The target is NADH:ubiquinone oxidoreductase subunit C from Bacillota, or possibly one domain of it.

Target sequence: MNSTDLTEFLAQHFSEAVTDVSAPRERRVFGTVTAEKLVDVVAALREWGMAEIGTITGLDSGSHFELIYHMYNNEGLLLNLKVFIPREEPRIPTVSHIYPGVFLYERELMDMFGIVVDGTPPGRRYPLPDDWPEGNYPLRKDWKGFPEEGVKQDG

Starting minibinder sequence: GDDRRITIIITINRNPDYVRITVIIFVDDDDDDDDDKFRLFPIHVPASFFRPEWVKDLIEYIIKLLDEYSDVEIDVFDDDDD

The predicted pose of the binder on its target:
């Protein structure tokens, strides 16, 4: 399967849900989906042949968050599926029921950006330590570190 | 030869204190089902010392080291759109 096959699949099945589709080079595709449509698109892509989500990238633009689901077919075809979410009350549904291997990537979004991932199973936080002060998201552009005189002690 | 495909994803996150550089490497080996994924330890550079040229130099160095052995592709995602 190649980038043309994937772009045709997206155009045929998701022309309204997935926008800004491009294939700037062989075996690389970009597309954008809303948070509302994410689960349906990801599920269809797994059935189509995207074997894995290799990781999820989180970016803070200052005005919104950009999430990139790096999906690949284990033959070099990579889809960079982008989702833009607001910085106020940022939410995204889990895809861990489709790709169980994303569990820790989703936890990282919660810890590092304060993004809520709806439907994720309960469990220990990751990657920050259990005593990391609440409300401190180290990959946000406006994070300024802890107060100079110490670390907050709330669990 | 060696039919290994390597995909490298570099993510750059910035705040006033530091720049975090994360590198994820996917290795697809044509020999069998031993595909591998590696997440390297993140690099933190004080924001005042970071230079965008270092990322370019790192990319060029990685390509030079690996090009003899593998088909290498690198994608860079930077949260500072410069």
């Amino acid at each position: 399967m190649n980038s043309t096959d994937l772009t045709e699949f997206l155009a045929q099945h998701f022309s309204e849900a997935v926008t800004d589709v491009s294939a700037p080079r062989e075996r690389r595709v970009f597309g954008t989906v809303t948070a509302e449509k994410l689960v349906d698109v990801v599920a269809a892509l797994r059935e189509w042949g995207m074997a894995e989500i290799g990781t999820i990238t989180g970016l803070d633009s200052g005005s919104h968050f950009e999430l990139i689901y790096h999906m690949y077919n284990n033959e070099g075809l990579l889809l960079n599926l982008k989702v833009f979410i607001p910085r106020e009350e940022p939410r995204i549904p889990t895809v861990s029921h489709i790709y169980p291997g994303v569990f820790l990537y989703e936890r990282e979004l919660m810890d590092m950006f304060g993004i809520v991932v709806d439907g994720t199973p309960p469990g220990r936080r990751y990657p920050l330590p259990d005593d990391w002060p609440e409300g401190n998201y180290p990959l946000r552009k406006d994070w300024k570190g802890f107060p100079e005189e110490g670390v907050k002690q709330d669990g | 030869g060696d039919d290994r495909r390597i995909t490298i994803i570099i993510t750059i996150n910035r705040n006033p204190d530091y720049v975090r550089i994360t590198v994820i490497i996917f290795v697809d080996d044509d020999d069998d089902d031993d595909d591998d994924k590696f997440r390297l330890f993140p690099i933190h550079v004080p924001a005042s010392f970071f230079r965008p040229e270092w990322v370019k130099d790192l990319i060029e160095y990685i390509i030079k080291l690996l090009d003899e052995y593998s088909d290498v592709e690198i994608d860079v995602f930077d949260d500072d759109d410069d």

All structures and effects on binding described here were judged by computer prediction, not measured.

The first design carried D36P, in the binder's third strand, and was predicted to bind about as tightly as the start. Neither aspartate nor proline made a lasting contact with the target. A salt bridge appeared elsewhere, between binder D71 and target R27, without evident benefit, and the starting sequence remained the best design so far.

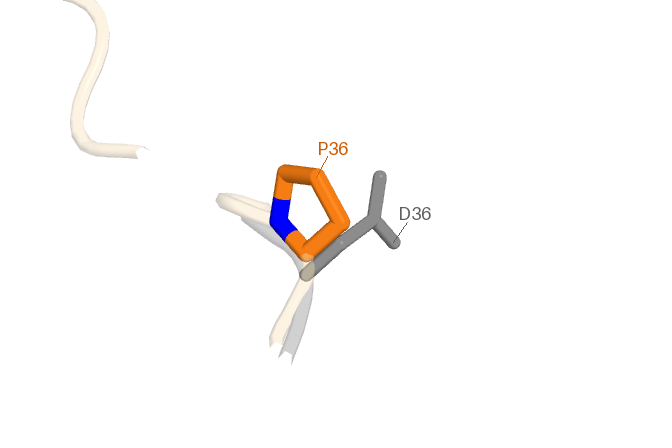
D36P, with the old side chain in gray and the new one in orange; target residues, otherwise blue, are too distant to be drawn. Dashes in these pictures mark polar contacts in a single prediction; a bond that most other predictions lack is treated as absent in the text.

N15Q, in the first strand, also left predicted binding essentially unchanged. Asparagine had hydrogen-bonded to the backbone of target P138 and rested against K141. The longer glutamine bonded to the backbones of both P138 and R140 and leaned on L139, but binder Y18 lost touch with target W143. Gains and losses along this target loop seemed to cancel, and the change was not kept.

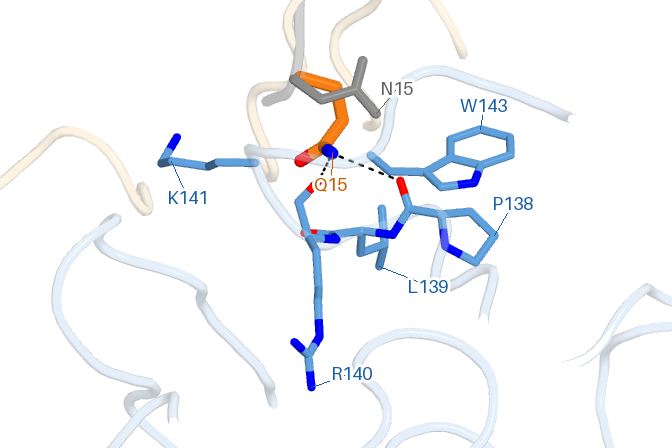
N15Q beside target residues P138, L139, R140, K141 and W143.

With I12P, in the same strand, the binder was predicted to bind far more weakly. Isoleucine had only grazed target L59, yet the proline variant could not be placed reliably on the target. Proline lacks a backbone amide hydrogen and fits poorly within a sheet, so it probably distorted a strand that presented several contact residues.

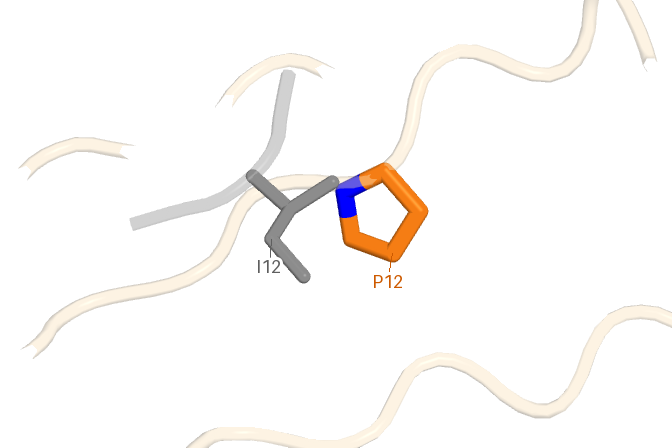
I12P, with no target residue near enough to be drawn.

F77L, in the fifth strand, weakened predicted binding. The phenylalanine ring had nestled among target F30, L59, I68 and H70. Leucine kept L59 and I68 and reached T57, but gave up both aromatic partners, while binder T11 lost its hydrogen bond to target T57. The site appeared to need the breadth of a ring as well as a nonpolar surface.

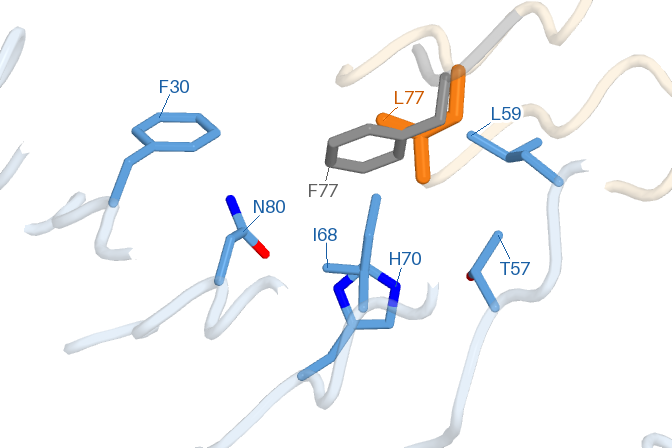
F77L among target residues F30, T57, L59, I68 and H70.

The F77I design was predicted to bind much more weakly. No dependable bound arrangement emerged, so its contacts could not be compared. Like leucine, isoleucine offered no ring to target F30 and H70, and its branching next to the backbone may have made the fit poorer still. Phenylalanine stayed.

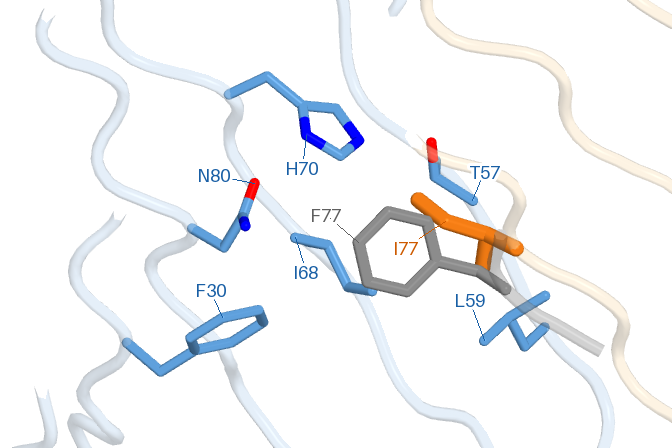
F77I with target residues F30, T57, L59, I68 and H70.

D35T, in a binder loop, was predicted to bind more tightly. Aspartate had merely brushed target N74, whereas threonine lay against Y72 and N74, and its backbone formed a hydrogen bond to N74. Binder F26 also gained contact with target L78, and binder D71 paired with target R27. A compact, neutral side chain probably let the loop settle against this surface. This became the best design so far, and later designs retained T35.

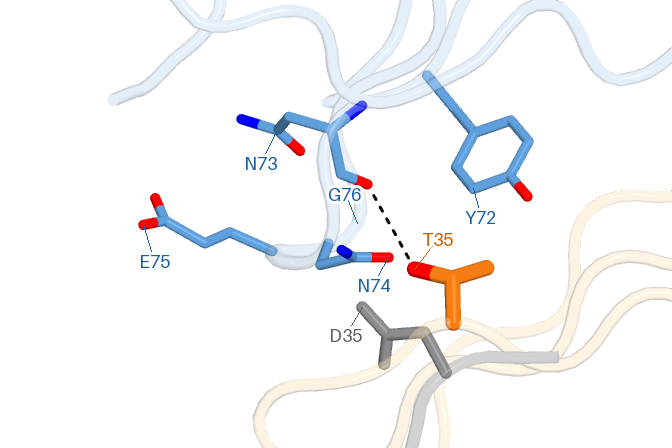
D35T next to the target stretch from Y72 to G76.

Changing that threonine again, in T35R, gave weaker predicted binding. Arginine kept contact with target Y72, formed a salt bridge with E52, and hydrogen-bonded to N74 and the backbone of N73. However, the bond from the binder's own backbone to N74 disappeared, as did the contact of binder D28 with target G76. Close seating of the loop was apparently worth more than polar links made by a long, flexible side chain.

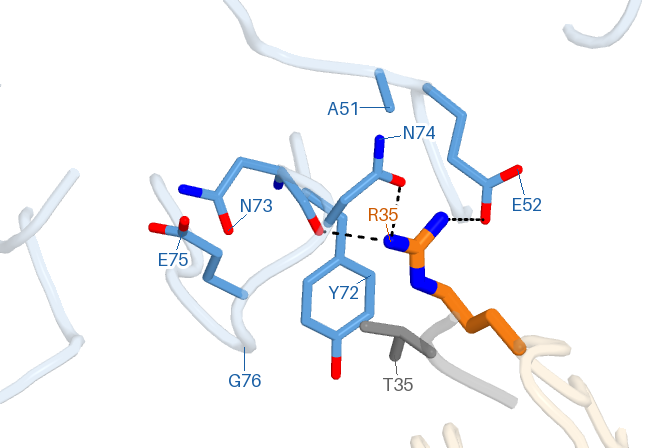
T35R with target residues E52, Y72, N73, N74 and G76.

I9T, in the first strand, was predicted to bind more weakly than the best design so far. Isoleucine had pressed against target H70, which the smaller, polar threonine hardly reached. The hydrogen bonds from binder T11 to target T57 and from binder T35 to target N74 were lost too, suggesting that nonpolar bulk here steadied a wider part of the interface.

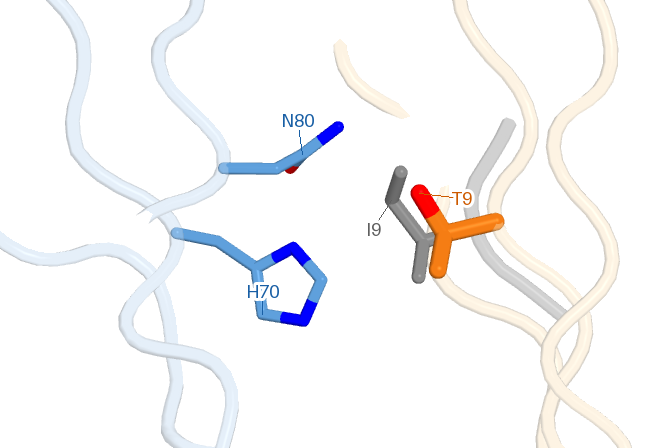
I9T near target residues H70 and N80.

Predicted binding fell sharply with F77K, for which no trustworthy complex was obtained. Lysine would have brought a charge into the largely nonpolar patch of target F30, L59, I68 and H70, while removing the ring that had covered it. Together with leucine and isoleucine, it pointed to a preference for an aromatic side chain.

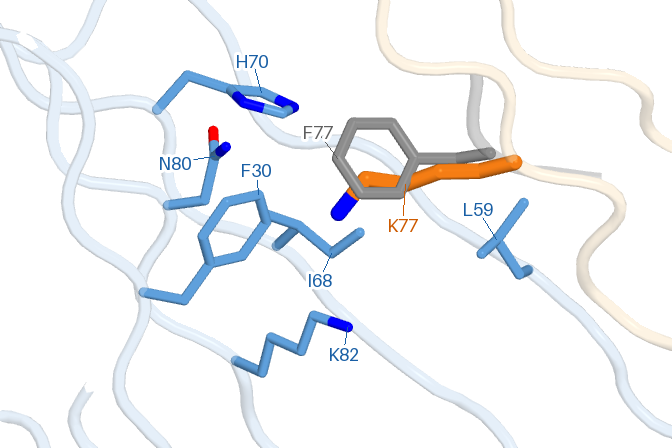
F77K with target residues F30, L59, I68, H70, N80 and K82.

D17V, in the loop between the first two strands, tightened predicted binding. Aspartate had touched only target K144, with no salt bridge, while valine kept that contact and added W143. Its branched hydrocarbon likely suited both the tryptophan ring and the aliphatic stem of the lysine. The change was kept, making D35T+D17V the best design so far.

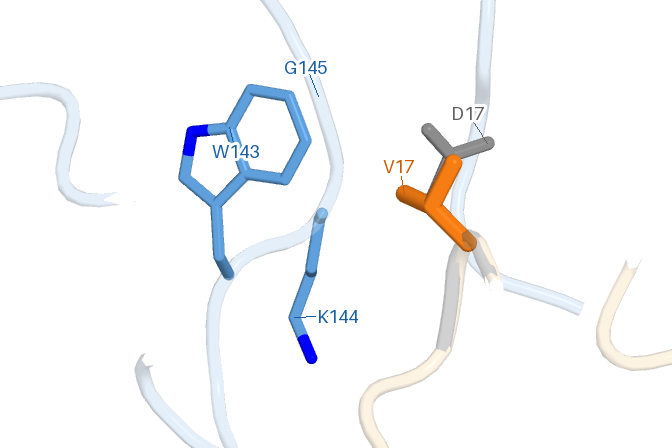
D17V beside target residues W143, K144 and G145.

The next design, L40R, altered the loop after the third strand and was predicted to bind more weakly. Leucine had no consistent partner, whereas arginine met target T55 and formed a salt bridge with E108. Although other contacts were gained too, binder I24 left target T55, binder P16 left target D142, and binder T7 lost its hydrogen bond to target R28. The new interactions seemed to come at the expense of better ones.

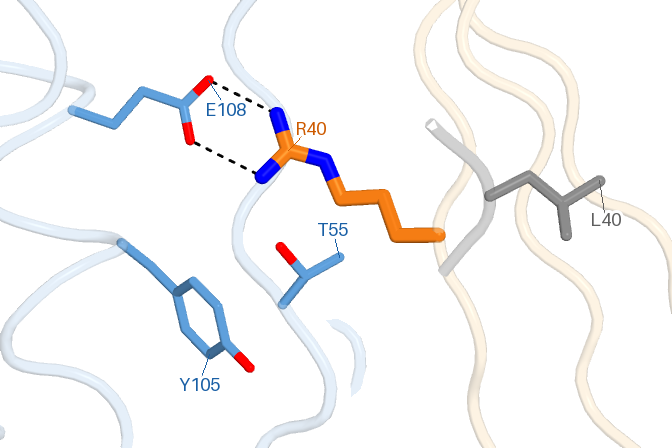
L40R with target residues T55, Y105 and E108.

For P16V, in the loop after the first strand, the prediction was much weaker binding. Proline had rested on target D142 and K144. Valine turned to P138, L139 and W143 instead, the binder shifted on the target, and binder V17 lost its hold on target W143 and K144. The rigid proline had probably shaped the loop so that its neighbor could engage.

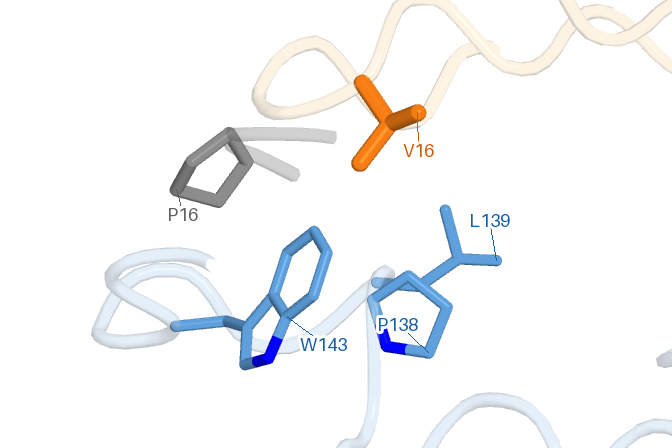
P16V near target residues P138, L139 and W143.

D75H, in the fifth strand, was predicted to bind more weakly. Aspartate had formed a salt bridge with target R28 and a hydrogen bond with N80. Histidine hydrogen-bonded to both and lay against R28, but the charge pairing was gone. A mostly neutral side chain appeared to be an inadequate substitute for a carboxylate facing this arginine.

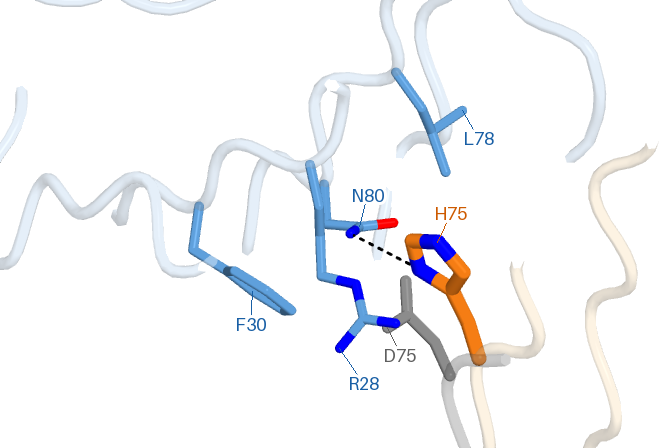
D75H among target residues R28, F30, L78 and N80.

Reversing a charge in the second strand with R20D weakened predicted binding. Both side chains touched target L139, but only arginine formed a salt bridge with target E108. Binder N13 also lost contact with target L139, and binder D28 with target E75. The likeliest cause was the exchange of an attractive charge pair for two acids in the same neighborhood.

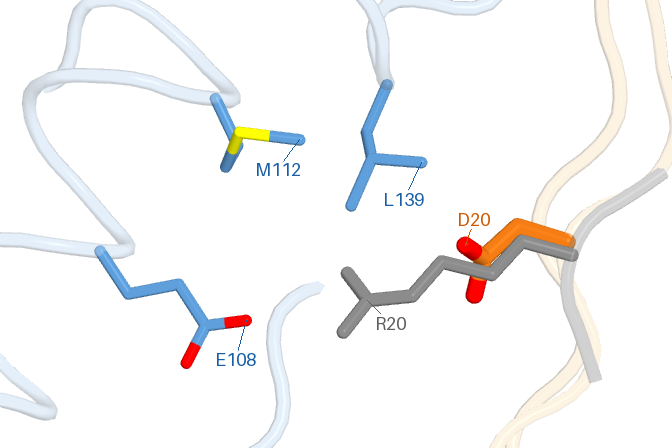
R20D with target residues E108, M112 and L139.

E73D, in the fifth strand, made no appreciable difference to predicted binding. Glutamate had lain against target R25 and R28 and formed a salt bridge with R28. The shorter aspartate paired with both arginines, and binder D75 also gained a bridge to target R25. Negative charge seemed to matter more than reach, and E73 was retained.

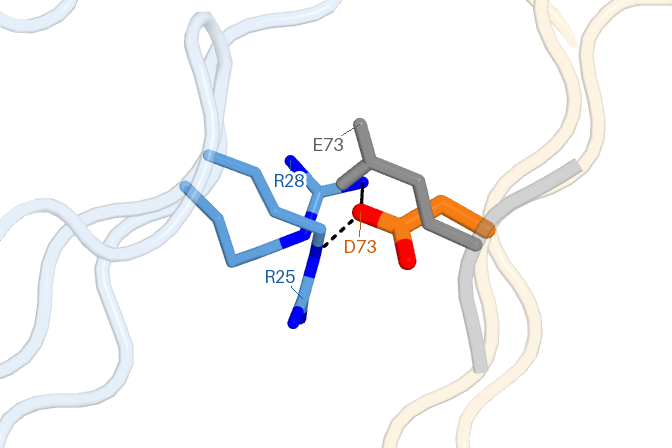
E73D facing target residues R25 and R28.

T11Y, in the first strand, was predicted to bind far more weakly. Threonine had sat against target T57. Tyrosine extended to L59, I68 and H70 as well, hydrogen-bonding to H70, but the binder moved, separating its T7 from target R28 and its I24 from target T55. The large ring probably crowded the patch already occupied by binder F77.

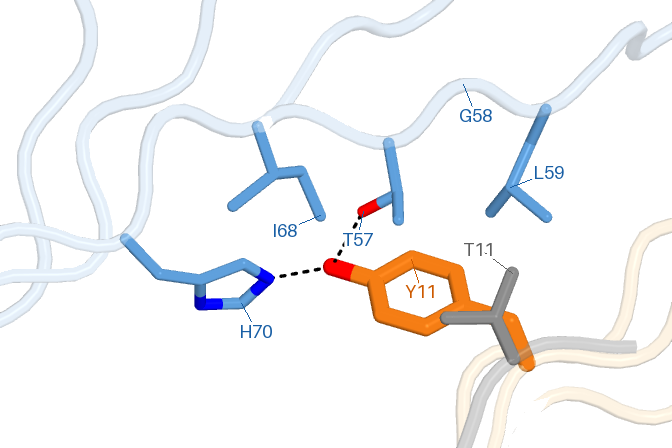
T11Y among target residues T57, G58, L59, I68 and H70.

Trimming a loop side chain with V17A led to weaker predicted binding. Alanine still touched target K144 but, like the original aspartate, missed W143. Of the three residues tried here, only valine engaged the tryptophan, which suggested that its advantage came from nonpolar reach and not simply from the removal of a charge.

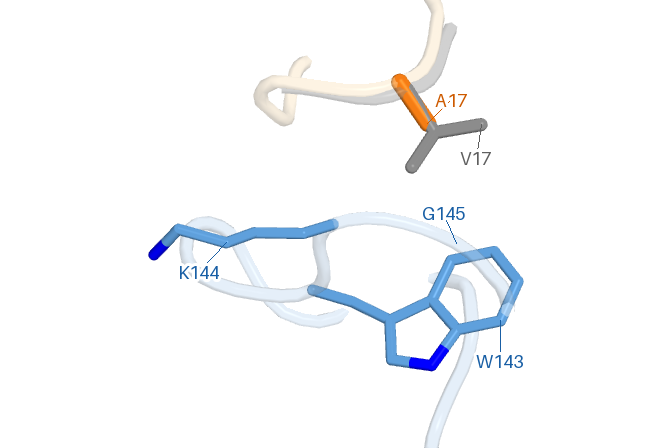
V17A beside target residues W143, K144 and G145.

R5Y, in the first strand, was predicted to bind about as tightly as the best design so far. Arginine had lain against target R27 despite their like charges, and tyrosine preserved the contact without the charge. Any repulsion there seemed to cost little, and the change was not adopted.

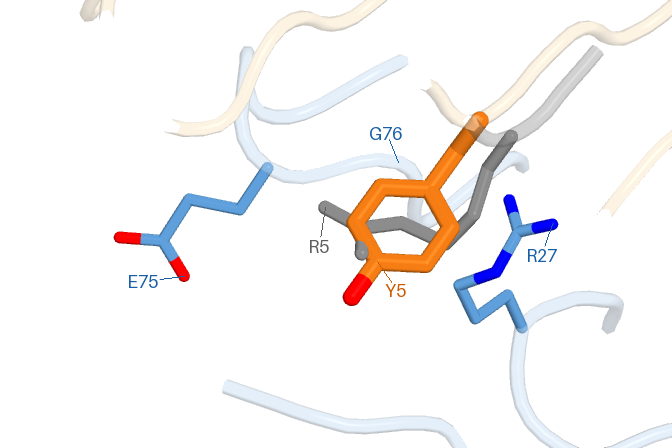
R5Y with target residues R27, E75 and G76.

The best design overall was D35T+D17V. It had a confidently modelled interface and was predicted to bind far more tightly than the start.

Final sequence: GDDRRITIIITINRNPVYVRITVIIFVDDDDDDDTDKFRLFPIHVPASFFRPEWVKDLIEYIIKLLDEYSDVEIDVFDDDDD

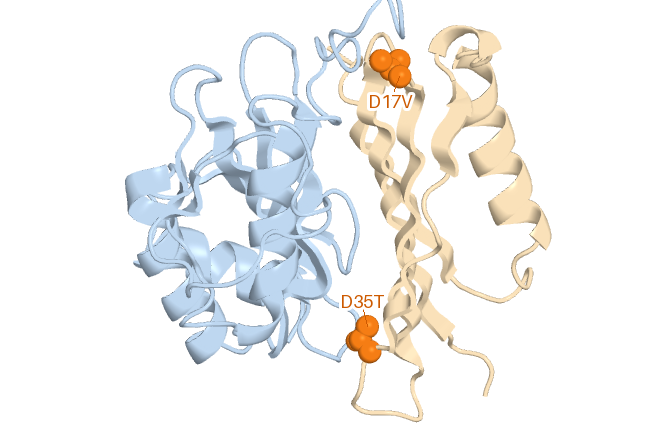
The final complex, with the target in pale blue, the binder in pale orange and the changed side chains, V17 and T35, as orange spheres.

For this target, the predictions favored a binder sheet with closely fitted nonpolar contacts: an aromatic ring at binder position 77 against target F30, L59, I68 and H70, hydrophobic bulk at position 9, and a small side chain at position 11. Around these they favored complementary charges, with an acid at binder position 75 facing target R28, either acid at position 73, and arginine at position 20 facing target E108. The predicted gains came from the binder's loops, where a compact, neutral threonine at position 35 met target Y72 and N74, and valine at position 17, next to proline 16, reached target W143.

The predictions disfavored proline within the first strand at position 12, an aliphatic or charged replacement for the ring at 77, a bulky ring at 11, smaller side chains at 9 and 17, and the loss of proline 16. They also went against arginine at binder positions 35 and 40, where a new salt bridge came with the loss of contacts that already fitted the target.